# Reading a nanobody interface on an archaeal OB domain

Our target was the OB domain-containing protein from Archaea, possibly just one domain of it: MKAKDLRAESKVDSIELTVTSKGEVREFSSRSGAVGKVCDCKVKDADGDELQVTLWNEEIERVQANDRIRISNGWVREWRGNLQVSAGRYGRLEVLK

Our starting binder was this nanobody: QVQLVESGGGLVQTGGSLRLSCAASGRISDDYTIGWFRQAPGKEREFVSSIDLGLDIMFYANSVKGRFTISRDNAKNTVYLQMNSLKAEDTAVYYCAAARYYIARAYKVEVYDYWGQGTQVTVSS

Co-folded model of the target and the binder:
Amino acid sequence: MKAKDLRAESKVDSIELTVTSKGEVREFSSRSGAVGKVCDCKVKDADGDELQVTLWNEEIERVQANDRIRISNGWVREWRGNLQVSAGRYGRLEVLK
Amino acid sequence: QVQLVESGGGLVQTGGSLRLSCAASGRISDDYTIGWFRQAPGKEREFVSSIDLGLDIMFYANSVKGRFTISRDNAKNTVYLQMNSLKAEDTAVYYCAAARYYIARAYKVEVYDYWGQGTQVTVSS
Repeated sequence: MKAKDLRAESKVDSIELTVTSKGEVREFSSRSGAVGKVCDCKVKDADGDELQVTLWNEEIERVQANDRIRISNGWVREWRGNLQVSAGRYGRLEVLK
Repeated sequence: QVQLVESGGGLVQTGGSLRLSCAASGRISDDYTIGWFRQAPGKEREFVSSIDLGLDIMFYANSVKGRFTISRDNAKNTVYLQMNSLKAEDTAVYYCAAARYYIARAYKVEVYDYWGQGTQVTVSS
């Protein structure tokens, strides 16, 4: 699938993206007191359309700028004309070689 | 649309504590983040803390980690900022704000759509 095929508030079966930049890594706390990390990154599809991907915890260290990644069973959000995709609990993020 | 009202500000001695409340009216859903910002005279508004209501995760500025705690009530109507071990540099007007769909960028003033009117916190020695 490509960014043009995505619909807000819906699932994406599989999308391949190239990471253009990683944003600032932010530390968070959960109610249980567990600590984690989150980072938004800018990506583009094969057509050059830009969107965002949220990386969590160990995903952050696995993904670098210029990597190709695949998100499977992801979720799509849209706000102010910007598409945001994440793998979430039920999806998967893979770094492609 | 969302309306936010802060309360709980006041005058407190160094080392003291205050608890701020941010009461929301209108529709607040789990896709909102509620943030606390503060502005001292002559300075820009700066990030203090935020809570993502859907994920129930919290963020803190480095200057307040270990001293401030953000939380919410079970009804999701009110977000609290417990401020302990207060210092003179914590003196500011504190604002609560609401944003949608921003997680890692919710420290930025420009991503917030709704703002309260502010509550003054003054820490004296």

The site lay mostly on the target's strands, where aromatic Phe28, Trp56 and Trp79 sat among charged residues such as Glu9, Arg26, Asp40 and Arg77. The nanobody approached mainly through CDR2 and CDR3. Numbering is sequential along each chain, without an antibody scheme.

Every structure and binding outcome here came from a predictive model, with nothing measured. Each candidate carried one binder mutation and faced the incumbent, the best design up to that point.

## 1. F59W

The prediction for F59W was a large loss of binding. In CDR2, Phe59 had rested against the target's Arg26, Glu27, Phe28 and Val38. With tryptophan, the model could not place the binder reliably, so perhaps the larger ring did not fit.

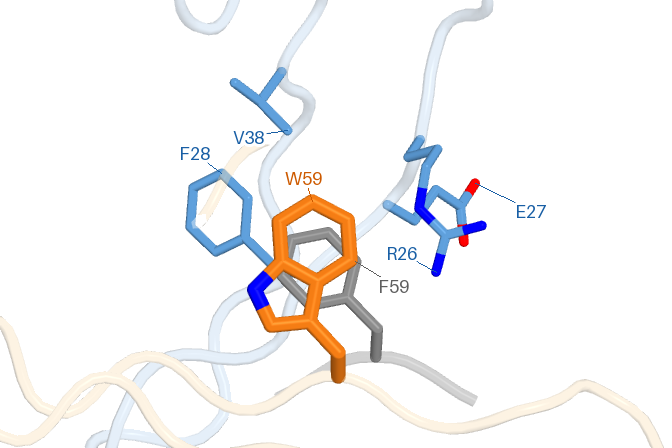
F59W beside target Arg26, Glu27, Phe28 and Val38, with the old side chain gray, the new one orange and target residues blue. Here and below, any dashes link polar atoms that lie close in one sampled model; the text follows the consensus of the predictions, so the two can differ.

## 2. F59Q

F59Q was predicted to reduce affinity. Glutamine kept only the target's Phe28 from that patch. A flexible, polar side chain probably covered the surface less well than a flat, hydrophobic ring.

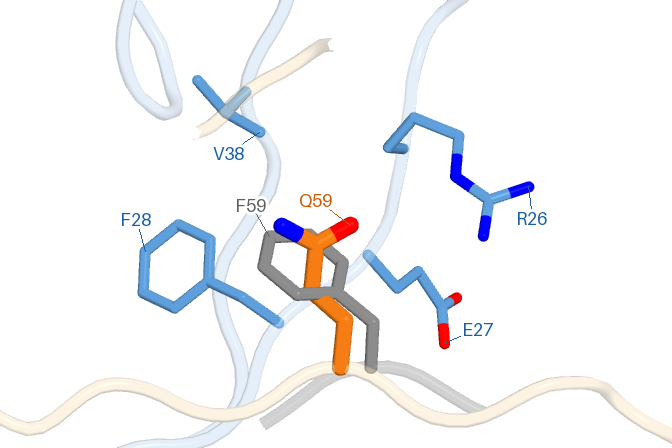
F59Q with target Arg26, Glu27, Phe28 and Val38.

## 3. R100M

With R100M, computed binding went down. Arg100 in CDR3 had lain against the target's Trp79, which methionine only grazed. Arginine's flat, charged tip suits an aromatic face, which may explain the difference.

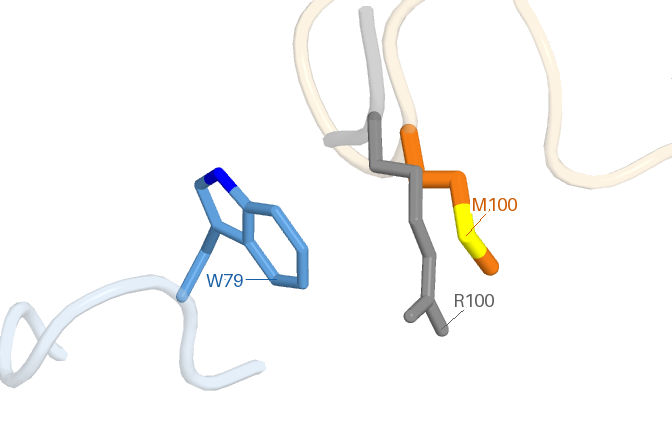
R100M with target Trp79.

## 4. A104V

Set against the incumbent, A104V proved superior in predicted binding and replaced it. In CDR3, valine kept alanine's contacts with the target's Val38, Cys39 and Asp40, and added packing and a backbone hydrogen bond to target Arg26. Binder Tyr107 also settled against target Glu24. The branched side chain apparently filled spare room.

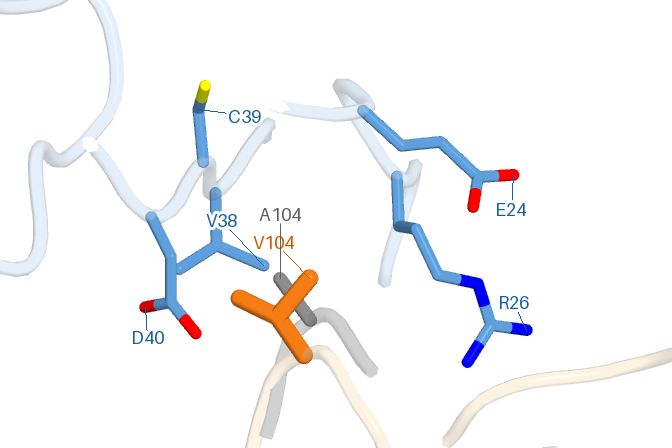
A104V with target Glu24, Arg26, Val38, Cys39 and Asp40.

## 5. D31L

D31L roughly matched the incumbent in modelled affinity and was not kept. Asp31 in CDR1 had sat near a like charge, the target's Glu9. Leucine removed that pairing but hardly reached the glutamate, so any repulsion may have been minor.

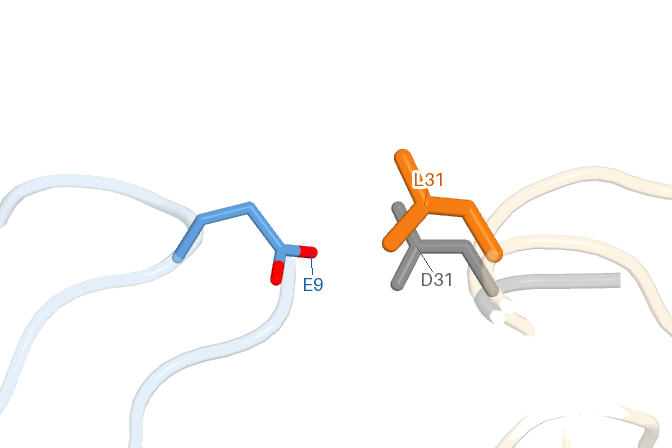
D31L with target Glu9.

## 6. V104G

For V104G, the computed verdict was a loss. Glycine merely brushed the target's Arg26, Val38 and Asp40, and the backbone hydrogen bond to Arg26 disappeared. Valine's hydrophobic bulk seemed to be what seated this part of CDR3.

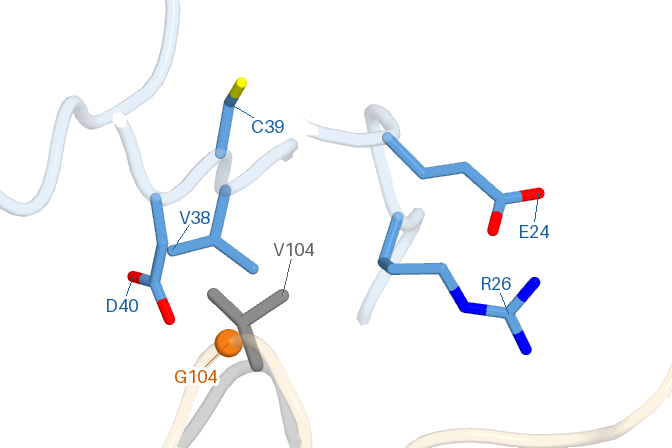
V104G with target Glu24, Arg26, Val38, Cys39 and Asp40.

## 7. R105K

R105K was expected to preserve affinity, and the incumbent stayed. Arg105 in CDR3 had only skimmed the target's Asp40 and Gln52, while lysine skimmed Asp40 alone. The charge was conserved, and little contact seemed to be at stake.

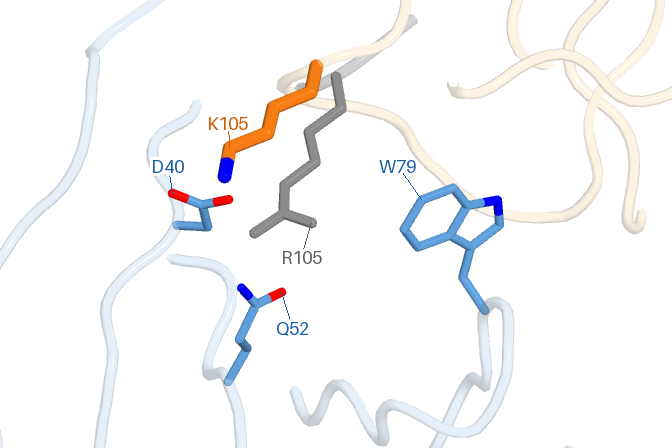
R105K with target Asp40, Gln52 and Trp79.

## 8. F59P

Predicted binding fell sharply with F59P. The phenylalanine's contacts with target Arg26, Glu27, Phe28 and Val38 gave way to no dependable arrangement at all. Besides removing the aromatic ring, proline may have distorted the backbone next to binder Met58, which hydrogen-bonded to the target's Ser29.

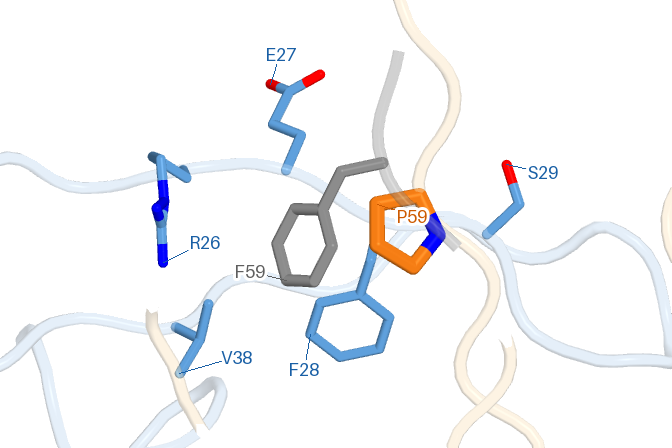
F59P with target Arg26, Glu27, Phe28, Ser29 and Val38.

## 9. Y101G

Y101G came out superior in modelled binding and became the incumbent. Tyr101 in CDR3 had hydrogen-bonded to the target's Glu9 and leaned on both Glu9 and Arg77. Glycine gave that up and made a backbone hydrogen bond to target Gln84. Meanwhile, binder Leu55 reached target Trp75 and Arg77, and binder Asp31 met Glu9. Removing the ring plausibly let neighbouring loops move closer.

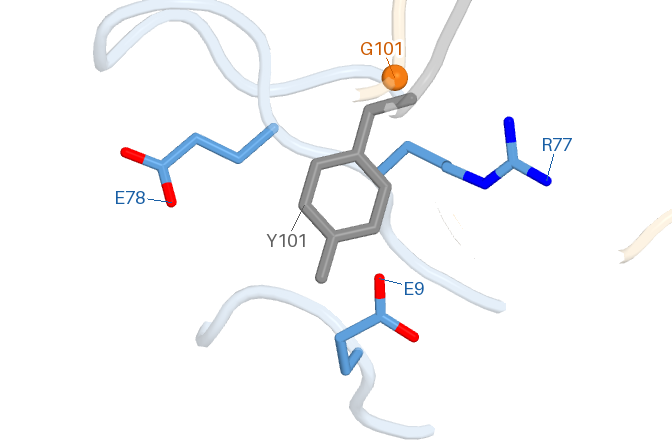
Y101G with target Glu9, Arg77 and Glu78.

## 10. Y112E

Y112E fell far short of the incumbent in predicted affinity. At this CDR3 position, tyrosine and glutamate alike made only glancing contact with the target's Arg80. The losses came elsewhere, including binder Gly101's hydrogen bond to target Gln84, which suggested that the tyrosine helped shape the loop.

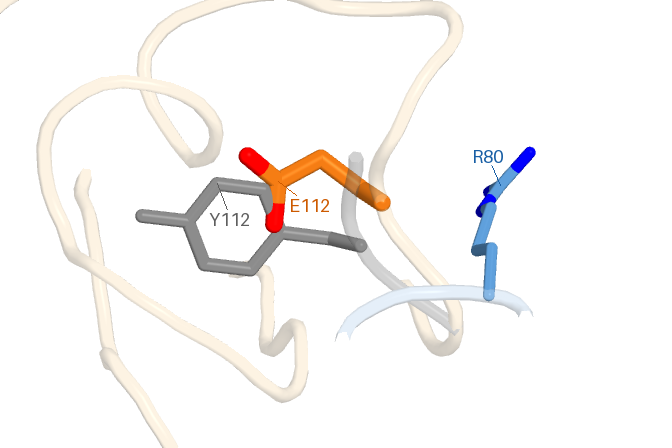
Y112E with target Arg80.

## 11. D31R

The computed result for D31R was essentially no change, so it was not adopted. Arginine turned the like-charge pairing with the target's Glu9 into a salt bridge, while binder Leu55 left target Trp75. Making the charges complementary brought no net benefit.

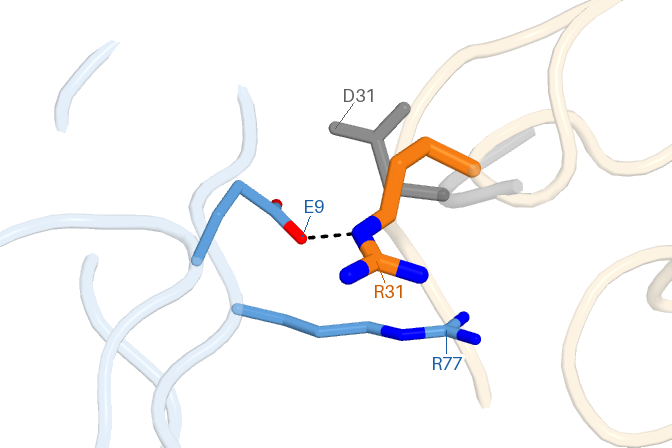
D31R with target Glu9 and Arg77.

## 12. D31F

D31F was predicted to leave affinity about the same, and the incumbent held. Phenylalanine kept aspartate's contact with the target's Glu9 and added Trp75. However, binder Leu55 lost Trp75, and polar links to target Gln84 and Asp40 went too, possibly cancelling the gain.

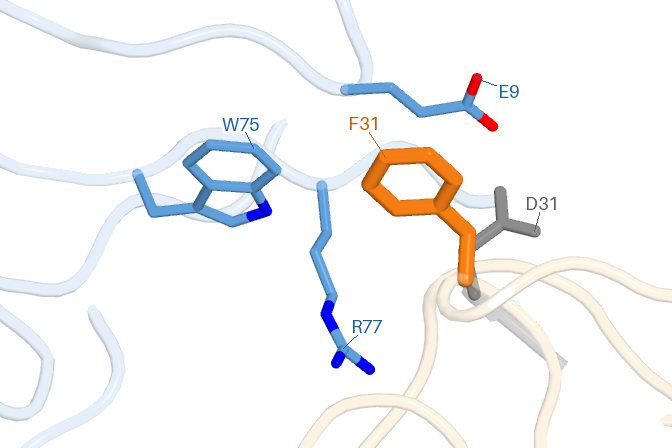
D31F with target Glu9, Trp75 and Arg77.

## 13. A106L

With A106L, modelled binding decreased. Ala106 in CDR3 had just brushed the target's Arg26, whereas leucine found no lasting partner, and binder Leu55 left target Trp75. The branched side chain apparently added bulk without engaging the surface.

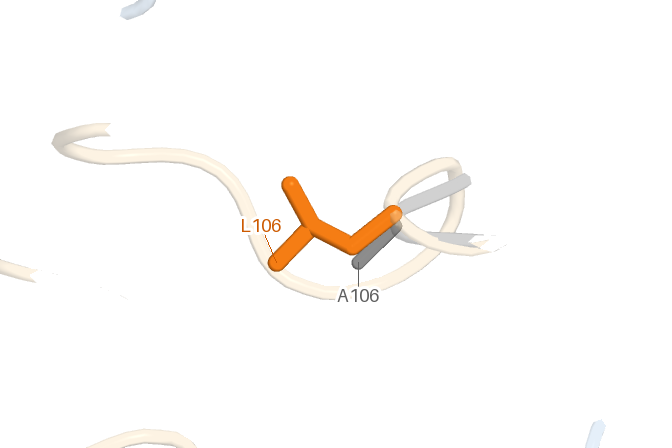
Close-up of A106L, with no target residue near enough to draw.

## 14. Y112D

Against the incumbent, Y112D was far inferior in computed binding. Where tyrosine had grazed the target's Arg80, aspartate formed a salt bridge with it. Yet binder Leu55 lost target Trp75 and Arg77, and binder Gly101 lost target Gln84. As with glutamate, the likely cost was a disturbed loop, which a new ion pair could not repay.

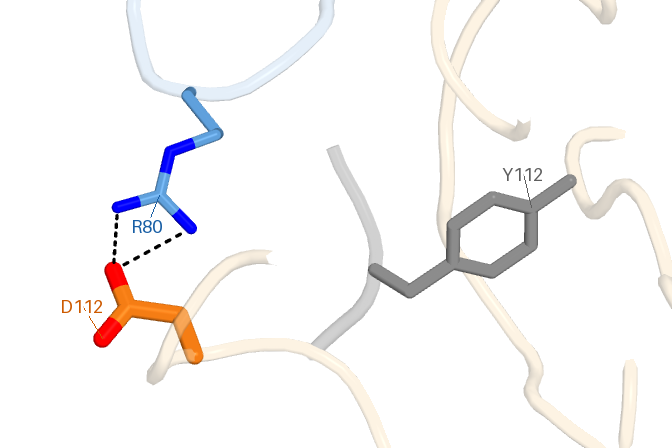
Y112D with target Arg80, the old binder laid onto the new pose.

## 15. A106F

A106F outperformed the incumbent in predicted affinity and took its place. Phenylalanine lay against the target's Arg26, which alanine had scarcely reached. A flat ring can stack with arginine, offering something leucine could not.

The wider interface shifted as well. Target Arg77 gained a backbone hydrogen bond from binder Asp30 and a salt bridge with binder Asp31, and binder Arg100 met target Glu9. In exchange, binder Leu55 left target Trp75 and Arg77, and binder Phe59 left Arg26. The gain may have reflected this whole rearrangement.

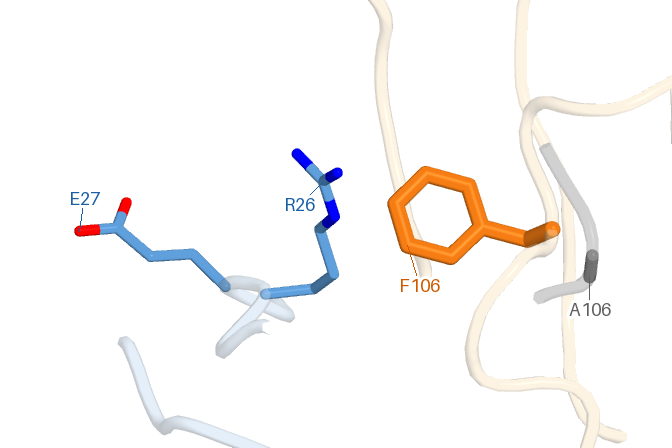
A106F with target Arg26 and Glu27.

## 16. Y102A

The modelled outcome for Y102A was a loss. In CDR3, Tyr102 had nestled among the target's Thr54, Trp56, Arg77, Gln84 and Ser86, with a backbone hydrogen bond to Gln84. Alanine only grazed target Trp79, and binder Asp31's salt bridge to Arg77 broke. Tyrosine's ring and hydroxyl seemed well suited to this partly aromatic, partly polar patch.

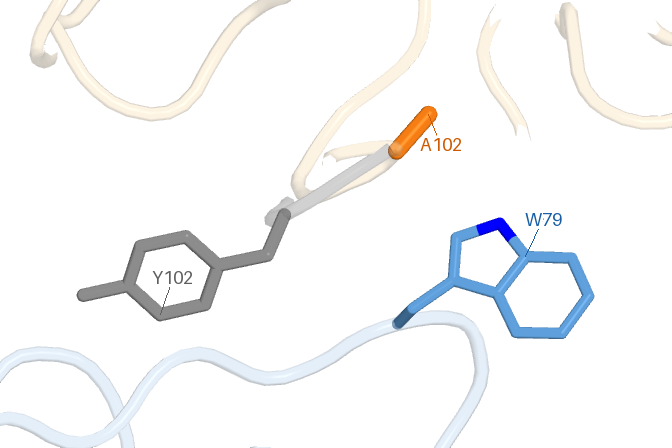
Y102A with target Trp79, the old binder laid onto the new pose.

## 17. D31R

On this incumbent, D31R was predicted to reduce affinity severely. Binder Asp31 now had a salt bridge with the target's Arg77, and arginine forfeited it, keeping only contact with target Glu9. Binder Asp30's hydrogen bond to Arg77 and binder Arg100's salt bridge to Glu9 also vanished. A mutation that had been neutral became costly, probably because the aspartate had since acquired a partner.

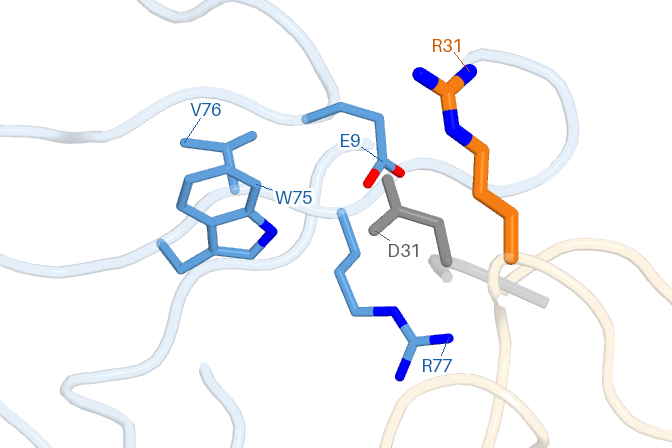
D31R with target Glu9, Trp75, Val76 and Arg77.

## 18. S29N

Computed binding declined with S29N. The binder's Ser29, in CDR1, had hardly touched the target's Glu9. Asparagine hydrogen-bonded to it, while binder Asp31 lost its contact there. The new bond may have unsettled the local charge network, though the contacts did not clearly explain the decline.

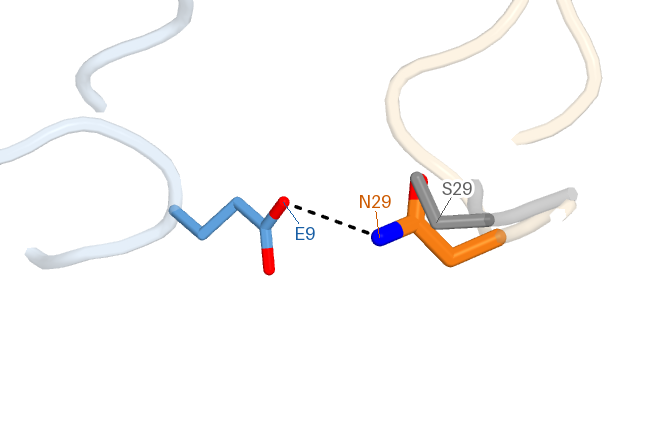
S29N with target Glu9.

## 19. I103G

I103G was far inferior to the incumbent in predicted binding. Ile103 in CDR3 had pressed against the target's Trp79, whereas glycine only skimmed target Asp40 and Gln84. Binder Asp30 and Asp31 also lost their bonds to target Arg77, despite some contacts returning at target Arg26. Losing a hydrophobic anchor and loosening the backbone probably both contributed.

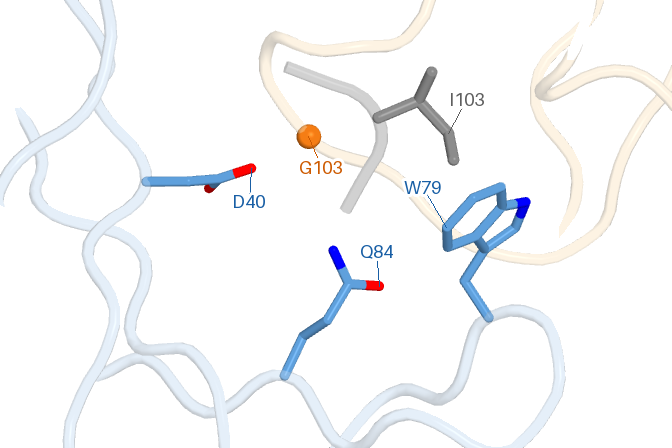
I103G with target Asp40, Trp79 and Gln84.

## The resulting design

The best design carried Y101G/A104V/A106F. Its predicted binding was far better than the starting nanobody's, and its interface was modelled with confidence.

Its sequence was: QVQLVESGGGLVQTGGSLRLSCAASGRISDDYTIGWFRQAPGKEREFVSSIDLGLDIMFYANSVKGRFTISRDNAKNTVYLQMNSLKAEDTAVYYCAAARGYIVRFYKVEVYDYWGQGTQVTVSS

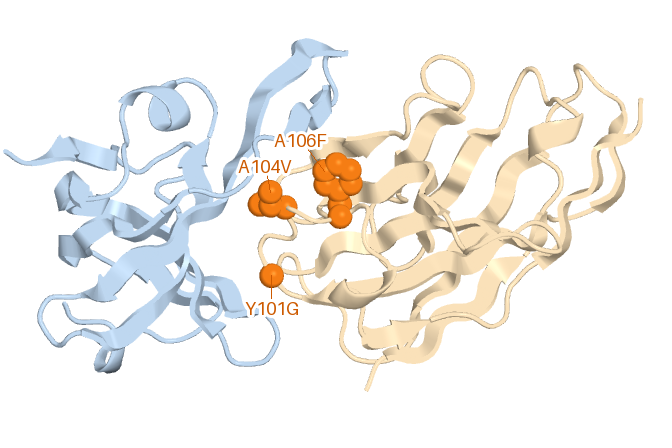
The whole final complex, with the target pale blue, the binder pale orange and side chains that differ from the start as orange spheres.

## What this target wanted from a binder

The predictions favored a well-fitted hydrophobic core. In CDR2, that meant Phe59 against the target's Phe28 and Val38, where tryptophan, glutamine and proline all fared worse. In CDR3, it meant Tyr102 beside target Trp56 and Gln84, Ile103 on target Trp79, a compact branched Val104 over target Val38 to Asp40, and an aromatic Phe106 on target Arg26. Glycine at binder position 101 seemed to make room for this arrangement.

Around that core, the predictions favored binder Arg100, finally paired with target Glu9, and binder Asp31 once it had engaged target Arg77. Binder position 105 accepted arginine or lysine.

They disfavored stripping the side chains at binder positions 102 to 104, and placing leucine at 106, asparagine at 29 or an acid in place of Tyr112. An added salt bridge or hydrogen bond did not by itself improve predicted binding. Each side chain had to suit the interface as it then stood.